The surface this nanobody covered on the (2Fe-2S)-binding protein from Novosphingobium joined a strand-and-loop region near the N-terminus to a largely nonpolar C-terminal tail. The structures were modeled rather than measured, so every effect on binding is a prediction too.

Target sequence: MPAALAEHVEHDVAASAQVAAGTPLGVKAGAWHVVLARTEDGVVHALNDRCPHAASRLSTGRMRKGQLMCPLHGARFGVTSGHCVGAAYAPVRTFPVREDRGRVLVSVPTRPPELAEVPLF

Starting nanobody (VHH): EVQLVESGGGVVQPGGSLRLSCAASGSINSDNDEAWYRQAPGKQRELVALILSDGIPLSADSVKGRFTISRVNAKDTVYLQMNSLRPEDTALYYCYMQQMGIRNFKHYWGQGTLVTVSS

Predicted complex (target, then binder):
């Protein structure tokens, strides 16, 4: 059994040019499903591409004013914190992300995602 | 395009076993998750088991210890070994794949194979 919940590995997941401000992009980092979200200030954020409410893929939803909107019920999550805005849904896990030489690099746990961390839609 | 074809369903007594197969064809790559879902009459479709792109199997709590998903990449085939079957396992079982495309994820479903567990 993996004991490495604190251990992370960095993955090259996209070209920086693929991540337009306001348009979320779904990518894979190993077995992890990640949504990339660029805010209007140009900063890229990375979150688990799974809405905690209904397991929908957040990357297929909309992004507005630094928030990802779940495509099924419109729940909103801040891209910096992953916290639900205005409701009591559980937060979305965030991942460290950086851009380097035109590439987006995301740091995810070495452990596989659990079932509750995999989008199902 | 990917096509998924399930087989192996049938009628079995409680306590029995079945092995379902899902053969995939078409534009298959190694960067996909595959799963089995089921739908009983009058119920919503539910996840049964999922195998991650790195080969790690995950099972729903309702079937944990009884059902095992596995994959043979050389055959592009995913299996569901179902042991200790119960009447409540009666359902139409669907194979599912979610595959990362160039710019988005693609979702594929089989047509289903019927499993009936009757005393």

Numbering runs sequentially along each chain, not by an antibody scheme. At the start, the binder's CDR1 aspartates paired with target Lys28, CDR2 lay against the tail, and CDR3 reached target Lys28, His33, Arg57 and Phe121. Each step mutated the baseline, the best design up to that point.

## Step 1: L58W, F105M

Variant L58W/F105M behaved in modeling as a severely compromised binder. Binder Leu58 in CDR2 had rested on target Leu115, and Phe105 in CDR3 on target Lys28, His33 and Arg57. The variant could not be placed reliably, so neither the bulkier tryptophan nor the lost ring could be singled out.

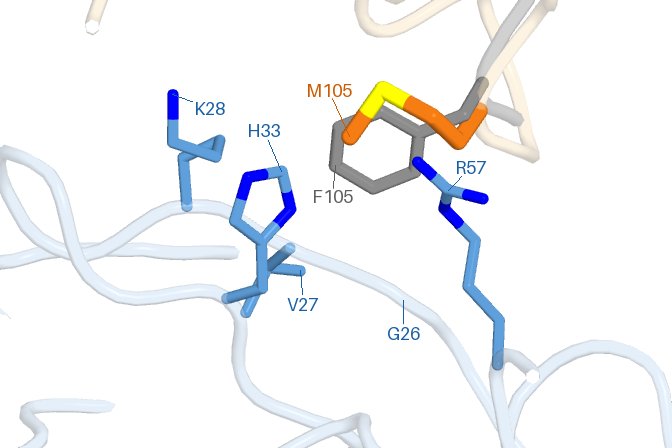
F105M near target Lys28, His33 and Arg57, with the old side chain gray, the new one orange and target residues blue. Dashes in these pictures mark polar contacts in a single prediction; the text counts only contacts that most of the models share.

## Step 2: D33E

The takeaway for D33E was that predicted binding improved, and it became the baseline. Like the aspartate, this CDR1 glutamate formed a salt bridge with target Lys28 and a hydrogen bond to target His33, while binder Gln98 lost its hydrogen bond to target Arg57. The longer side chain may have reached its partners more comfortably, but the contacts did not explain the gain.

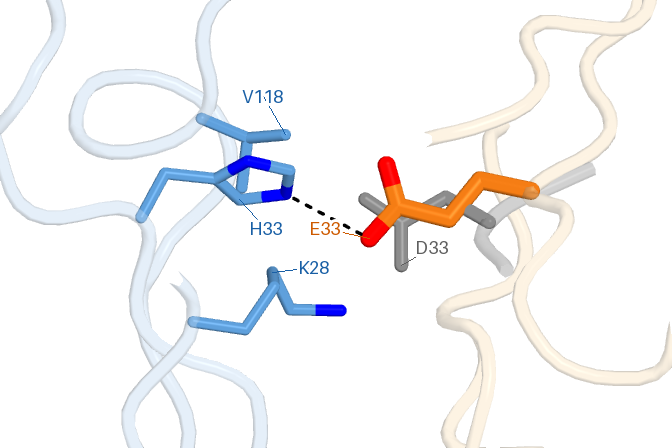
D33E with target Lys28, His33 and Val118.

## Step 3: D31K, L50S, D54T, S59Y

Together, D31K, L50S, D54T and S59Y likely disfavored complex formation strongly. No dependable pose emerged. Binder Leu50 had packed against target Leu115, whereas the other three residues only grazed the target. Serine removed nonpolar bulk and lysine put a positive charge near target Lys28, both plausible costs.

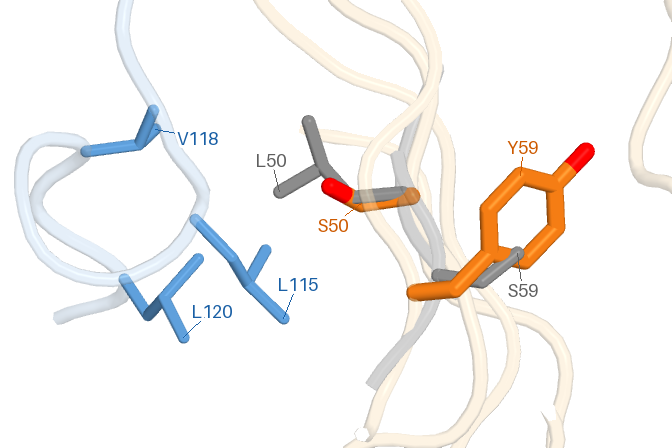
L50S and S59Y, laid onto the earlier design's pose, with target Leu115, Val118 and Leu120.

## Step 4: E34M, I56T, Q98D

Variant E34M/I56T/Q98D was predicted to be an improved binder and replaced the baseline. In CDR3, Asp98 traded the glutamine's hydrogen bond to the backbone of target Pro119 for a salt bridge with target Arg57. Binder Thr56 still packed on target Pro112, position 34 stayed without a steady contact, and framework Tyr37 gained a hydrogen bond to the backbone of target Phe121. The new charge pair was the most obvious explanation, though it was not tested alone.

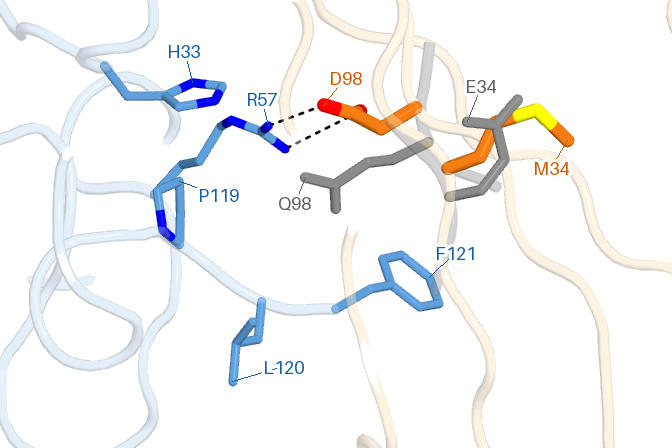
Q98D and E34M with target His33, Arg57, Pro119 and Phe121.

## Step 5: E33D, D54N, M100Y, N104R

With E33D, D54N, M100Y and N104R, computed binding improved, and all four were carried forward. Binder Met100 had only brushed target Gly26. Tyr100 packed against target Gly26, Lys28 and His33 and hydrogen-bonded to His33, Asp49 and Arg57, suggesting that a ring with a polar tip suited this mixed surface.

Binder Asp33 kept the salt bridge and hydrogen bond, Asn54 stayed on target Ala31, and Arg104 made no steady contact. The gain came despite binder Tyr37 and Tyr96 letting go of target Phe121.

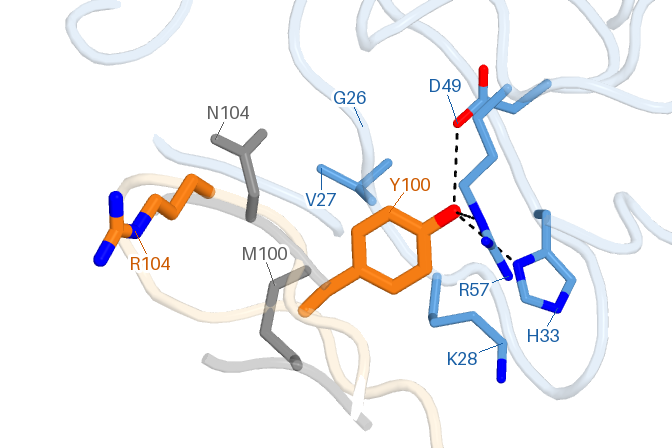
M100Y and N104R with target Gly26, Lys28, His33, Asp49 and Arg57.

## Step 6: L50G, L52F, Y100L

The combination of L50G, L52F and Y100L likely worked heavily against complex formation. Binder Leu50 had contacted target Val118, and Leu52 had covered target Ala31, Pro113 and Val118. Glycine removed one of those side chains entirely, and leucine could not supply Tyr100's hydrogen bonds. With no credible pose, the cause remained open.

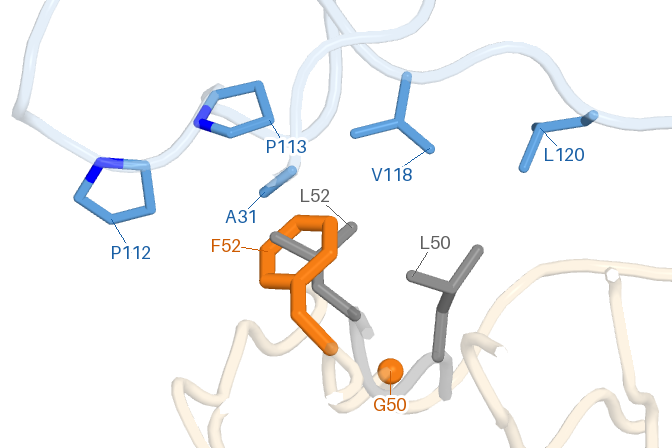
L52F and L50G with target Ala31, Pro113, Val118 and Leu120.

## Step 7: D33Y, T56I, L58F, Y100N

Variant D33Y/T56I/L58F/Y100N was modeled as a much poorer binder. Its position on the target was uncertain. It gave up the acid paired with target Lys28 and the ring at binder position 100, while altering the residues on target Pro112 and Leu115. Ile56 had been tolerated in the starting design, making it a weaker suspect.

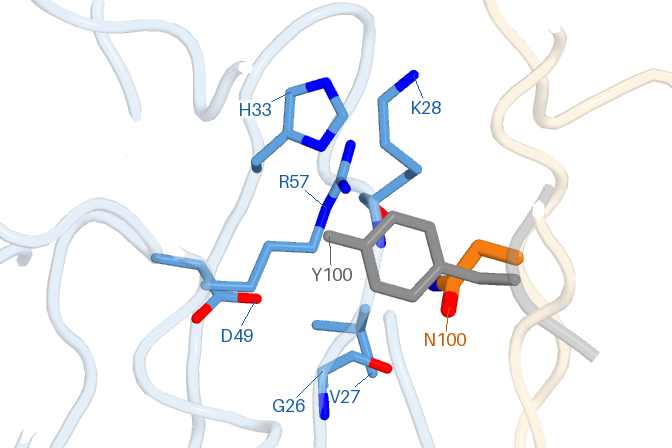
Y100N, laid onto the earlier design's pose, with target Lys28, His33, Asp49 and Arg57.

## Step 8: L58N, F105L

For L58N with F105L, expected binding deteriorated sharply. Binder Asn58 still touched target Leu115 and Leu105 still touched target Arg57, although binder Asp98 lost its packing against that arginine. The contacts changed too little to explain the drop. An amide may have been a poor partner for leucine, or the flat ring may have been missed.

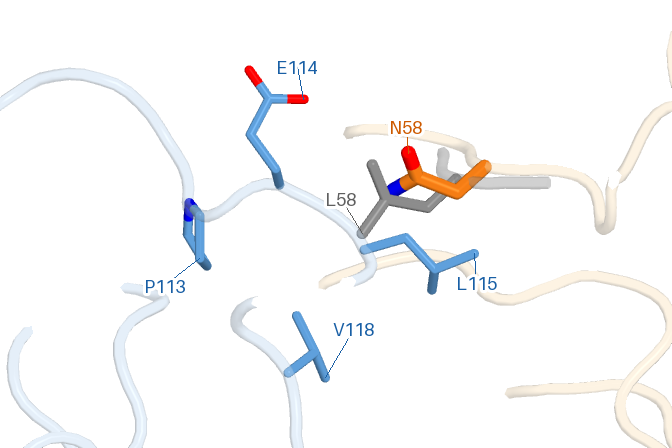
L58N with target Pro113, Glu114, Leu115 and Val118.

## Step 9: G101V, R103L

G101V and R103L likely favored complex formation, and the pair entered the baseline. Neither CDR3 position had made a steady contact. Val101 still made none, but Leu103 now packed against target Gln18 and Leu25, extending the interface. Binder Asp31 gained a salt bridge with target Lys28 in place of a backbone hydrogen bond, and binder Tyr37 and Tyr96 returned to target Phe121. The added nonpolar contact probably helped, though valine may also have stiffened the loop.

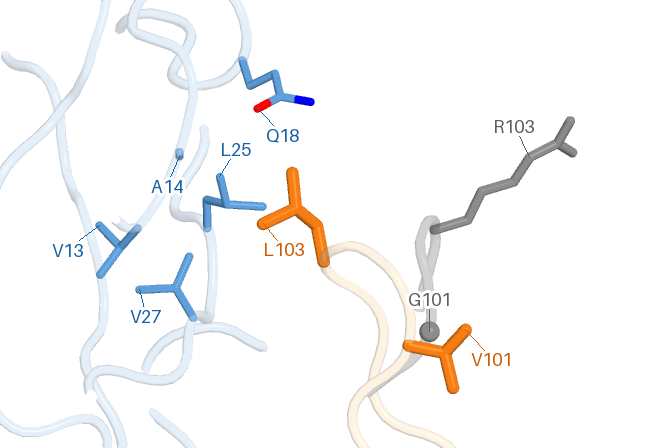
R103L and G101V, with the old binder laid onto the new pose, near target Ala14, Gln18, Leu25 and Val27.

## Step 10: Y96F, D98N, L103H, F105K

Variant Y96F/D98N/L103H/F105K came out of modeling as a badly compromised binder. Asn98 lost the salt bridge to target Arg57, Phe96 no longer packed on target Phe121, and His103 held target Leu25 but not Gln18. Binder Phe105 had covered target Gly26, Val27, Lys28 and His33, whereas Lys105 moved to target Thr60 and Phe121. Binder Asp33 also lost its salt bridge. Removing an acid and adding a base plausibly clashed with this positively charged patch.

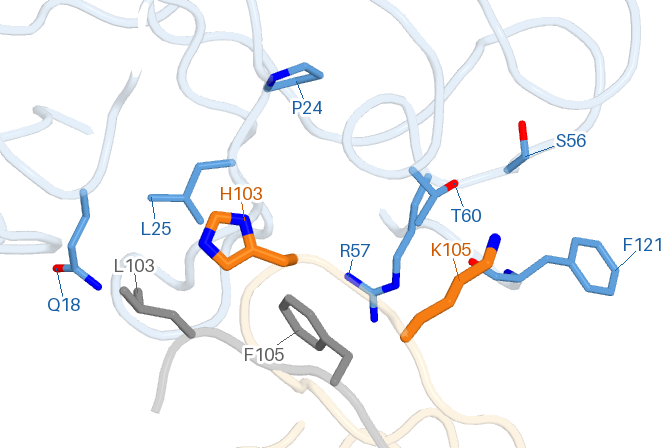
F105K and L103H with target Gln18, Leu25, Thr60 and Phe121.

## Step 11: N54E

With N54E, predicted binding held steady, and the baseline was kept. Glutamate packed against target Ala31 just as asparagine had. This CDR2 position apparently tolerated a charge but offered it no partner.

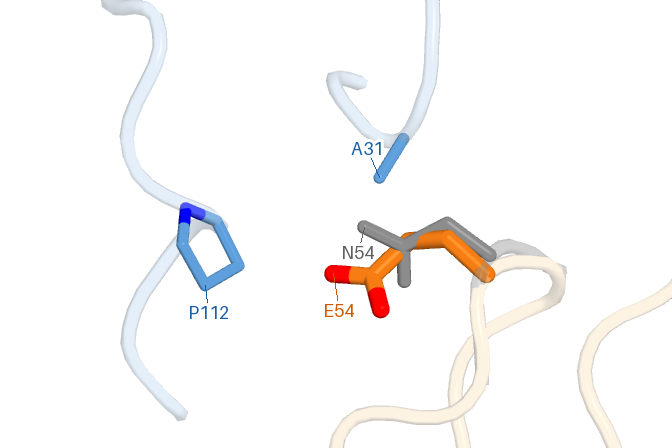
N54E with target Ala31 and Pro112.

## Step 12: S53Y, Y100F

S53Y with Y100F likely disfavored complex formation by a wide margin. Binder Ser53 had only skimmed the target, while Tyr53 packed on target Lys28 and His33 and hydrogen-bonded to the backbone of Gly30. However, binder Phe100 lost the tyrosine's packing on target Val27 and Lys28, and binder Tyr37 and Tyr96 left target Phe121. The new ring may have displaced CDR3, or the missing hydroxyl may have mattered.

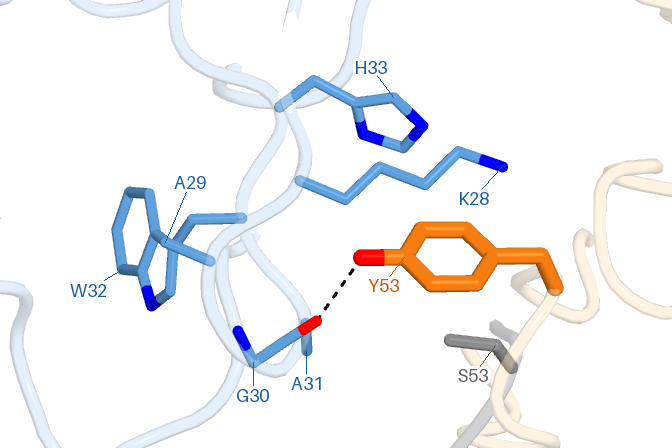
S53Y with target Lys28, Gly30, Ala31 and His33.

## Step 13: D31L, L52A, F105M, H107R

Variant D31L/L52A/F105M/H107R was computed to be a far weaker binder. It found no convincing pose. The mutations removed an acid from target Lys28, shrank the side chain over target Pro113 and Val118, and replaced the rings lying on target His33 and Phe121. Any of these could have contributed.

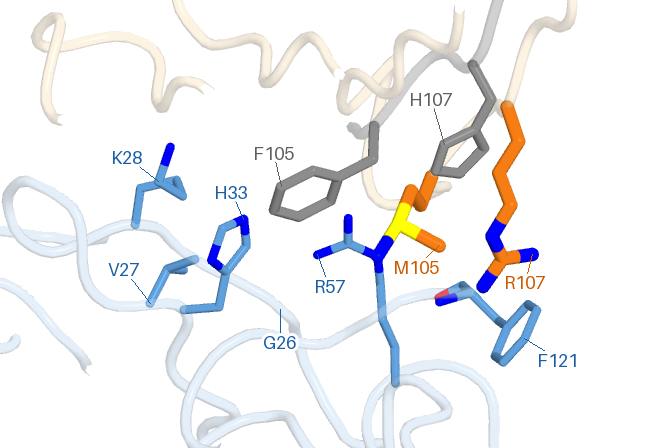
F105M and H107R with target Lys28, His33, Arg57 and Phe121.

## Step 14: D31L, L50A, S59T

The takeaway for D31L, L50A and S59T was that modeled binding deteriorated. Binder Leu31 lost the salt bridge to target Lys28, and Ala50 fell short of target Val118. Thr59, like serine, hardly reached target Leu115, and binder Tyr37 lost its hydrogen bond to target Phe121. The missing charge pair and reduced packing were both reasonable explanations.

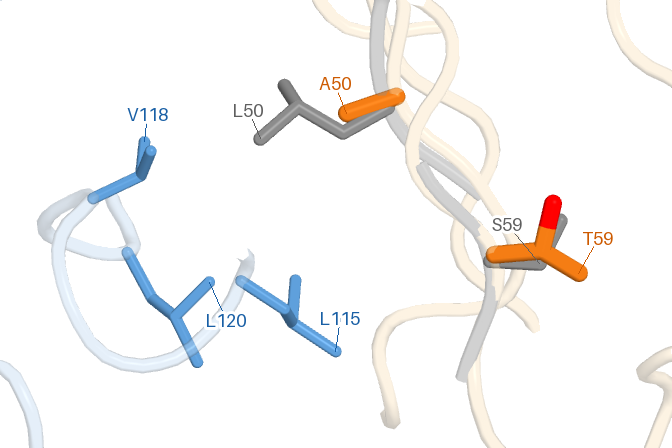
L50A and S59T with target Leu115, Val118 and Leu120.

## Step 15: L52V, L58N, L103F

L52V, L58N and L103F likely disfavored complex formation as a set. Binder Phe103 added target Ala14 and Val27 to the leucine's contacts. In CDR2, though, Val52 lost target Pro113 and Val118, and Asn58 lost target Glu114. The weaker grip on the tail may have outweighed any benefit from the larger ring.

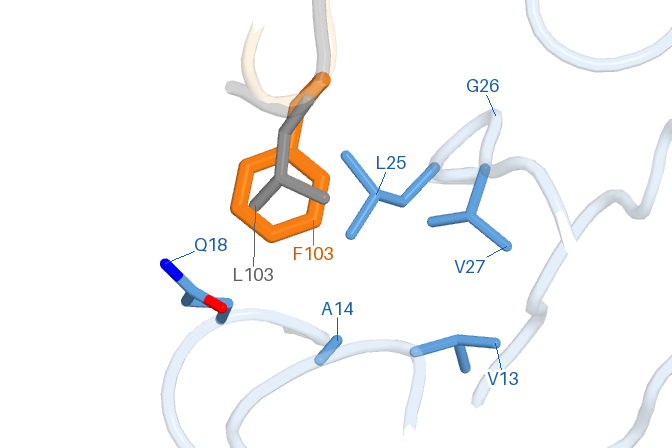
L103F with target Ala14, Gln18, Leu25 and Val27.

## Step 16: L52F

Variant L52F was predicted to bind about as well as the baseline, which stayed in place. The ring covered the same target Ala31, Pro113 and Val118. Binder Tyr37 gained packing on target Phe121, while binder Asp33 lost its hydrogen bond to target His33 and Leu50 lost target Val118. This tolerance suggested that L50G or Y100L had been the larger problem in step 6.

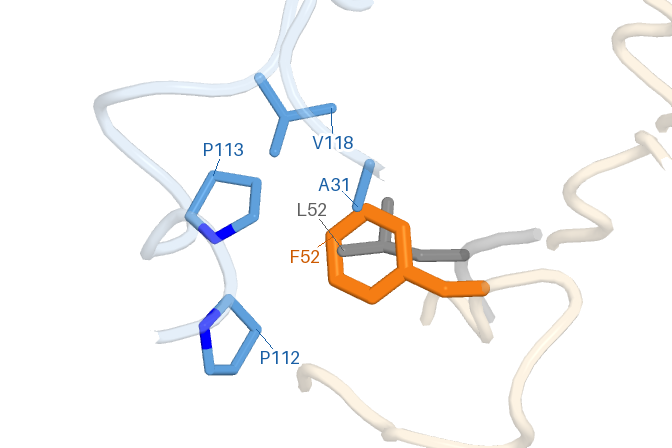
L52F with target Ala31, Pro112, Pro113 and Val118.

## What the target wants

The best design came from step 9 and differed from the start by E34M, D54N, I56T, Q98D, M100Y, G101V, R103L and N104R. It was predicted to bind far better than the starting nanobody, with a confidently modeled interface.

Final sequence: EVQLVESGGGVVQPGGSLRLSCAASGSINSDNDMAWYRQAPGKQRELVALILSNGTPLSADSVKGRFTISRVNAKDTVYLQMNSLRPEDTALYYCYMDQYVILRFKHYWGQGTLVTVSS

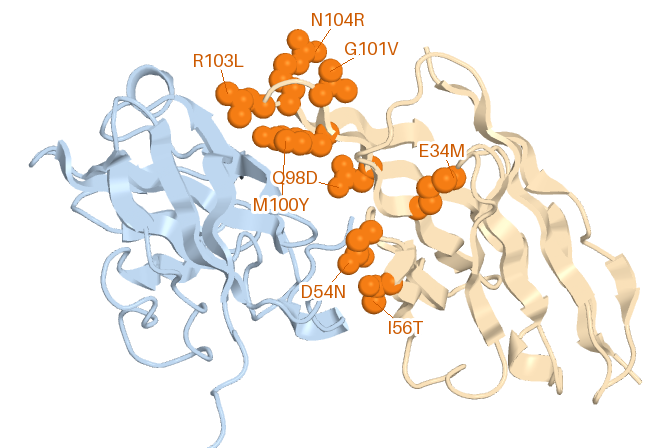
The final complex, with the target pale blue, the binder pale orange and side chains that differ from the start as orange spheres.

The predictions favored acids facing the target's basic residues: binder positions 31 and 33 against Lys28, and 98 against Arg57. Both aspartate and glutamate served at 33. They also favored binder Tyr100 and Phe105 over the target strand around Lys28, and a nonpolar residue at 103 against target Gln18 and Leu25.

On the tail, the favored arrangement had binder leucines 47, 50, 52 and 58 covering target Pro113, Leu115, Val118 and Leu120, with binder Tyr37, Tyr96, His107 and Trp109 gathered around target Phe121. Binder position 52 also accepted phenylalanine, and 54 accepted glutamate.

The predictions argued against removing those acids, shrinking binder positions 50 or 52, and replacing Leu58, Tyr100 or Phe105. Those warnings all came from combined mutations, so the cost of each alone remained uncertain.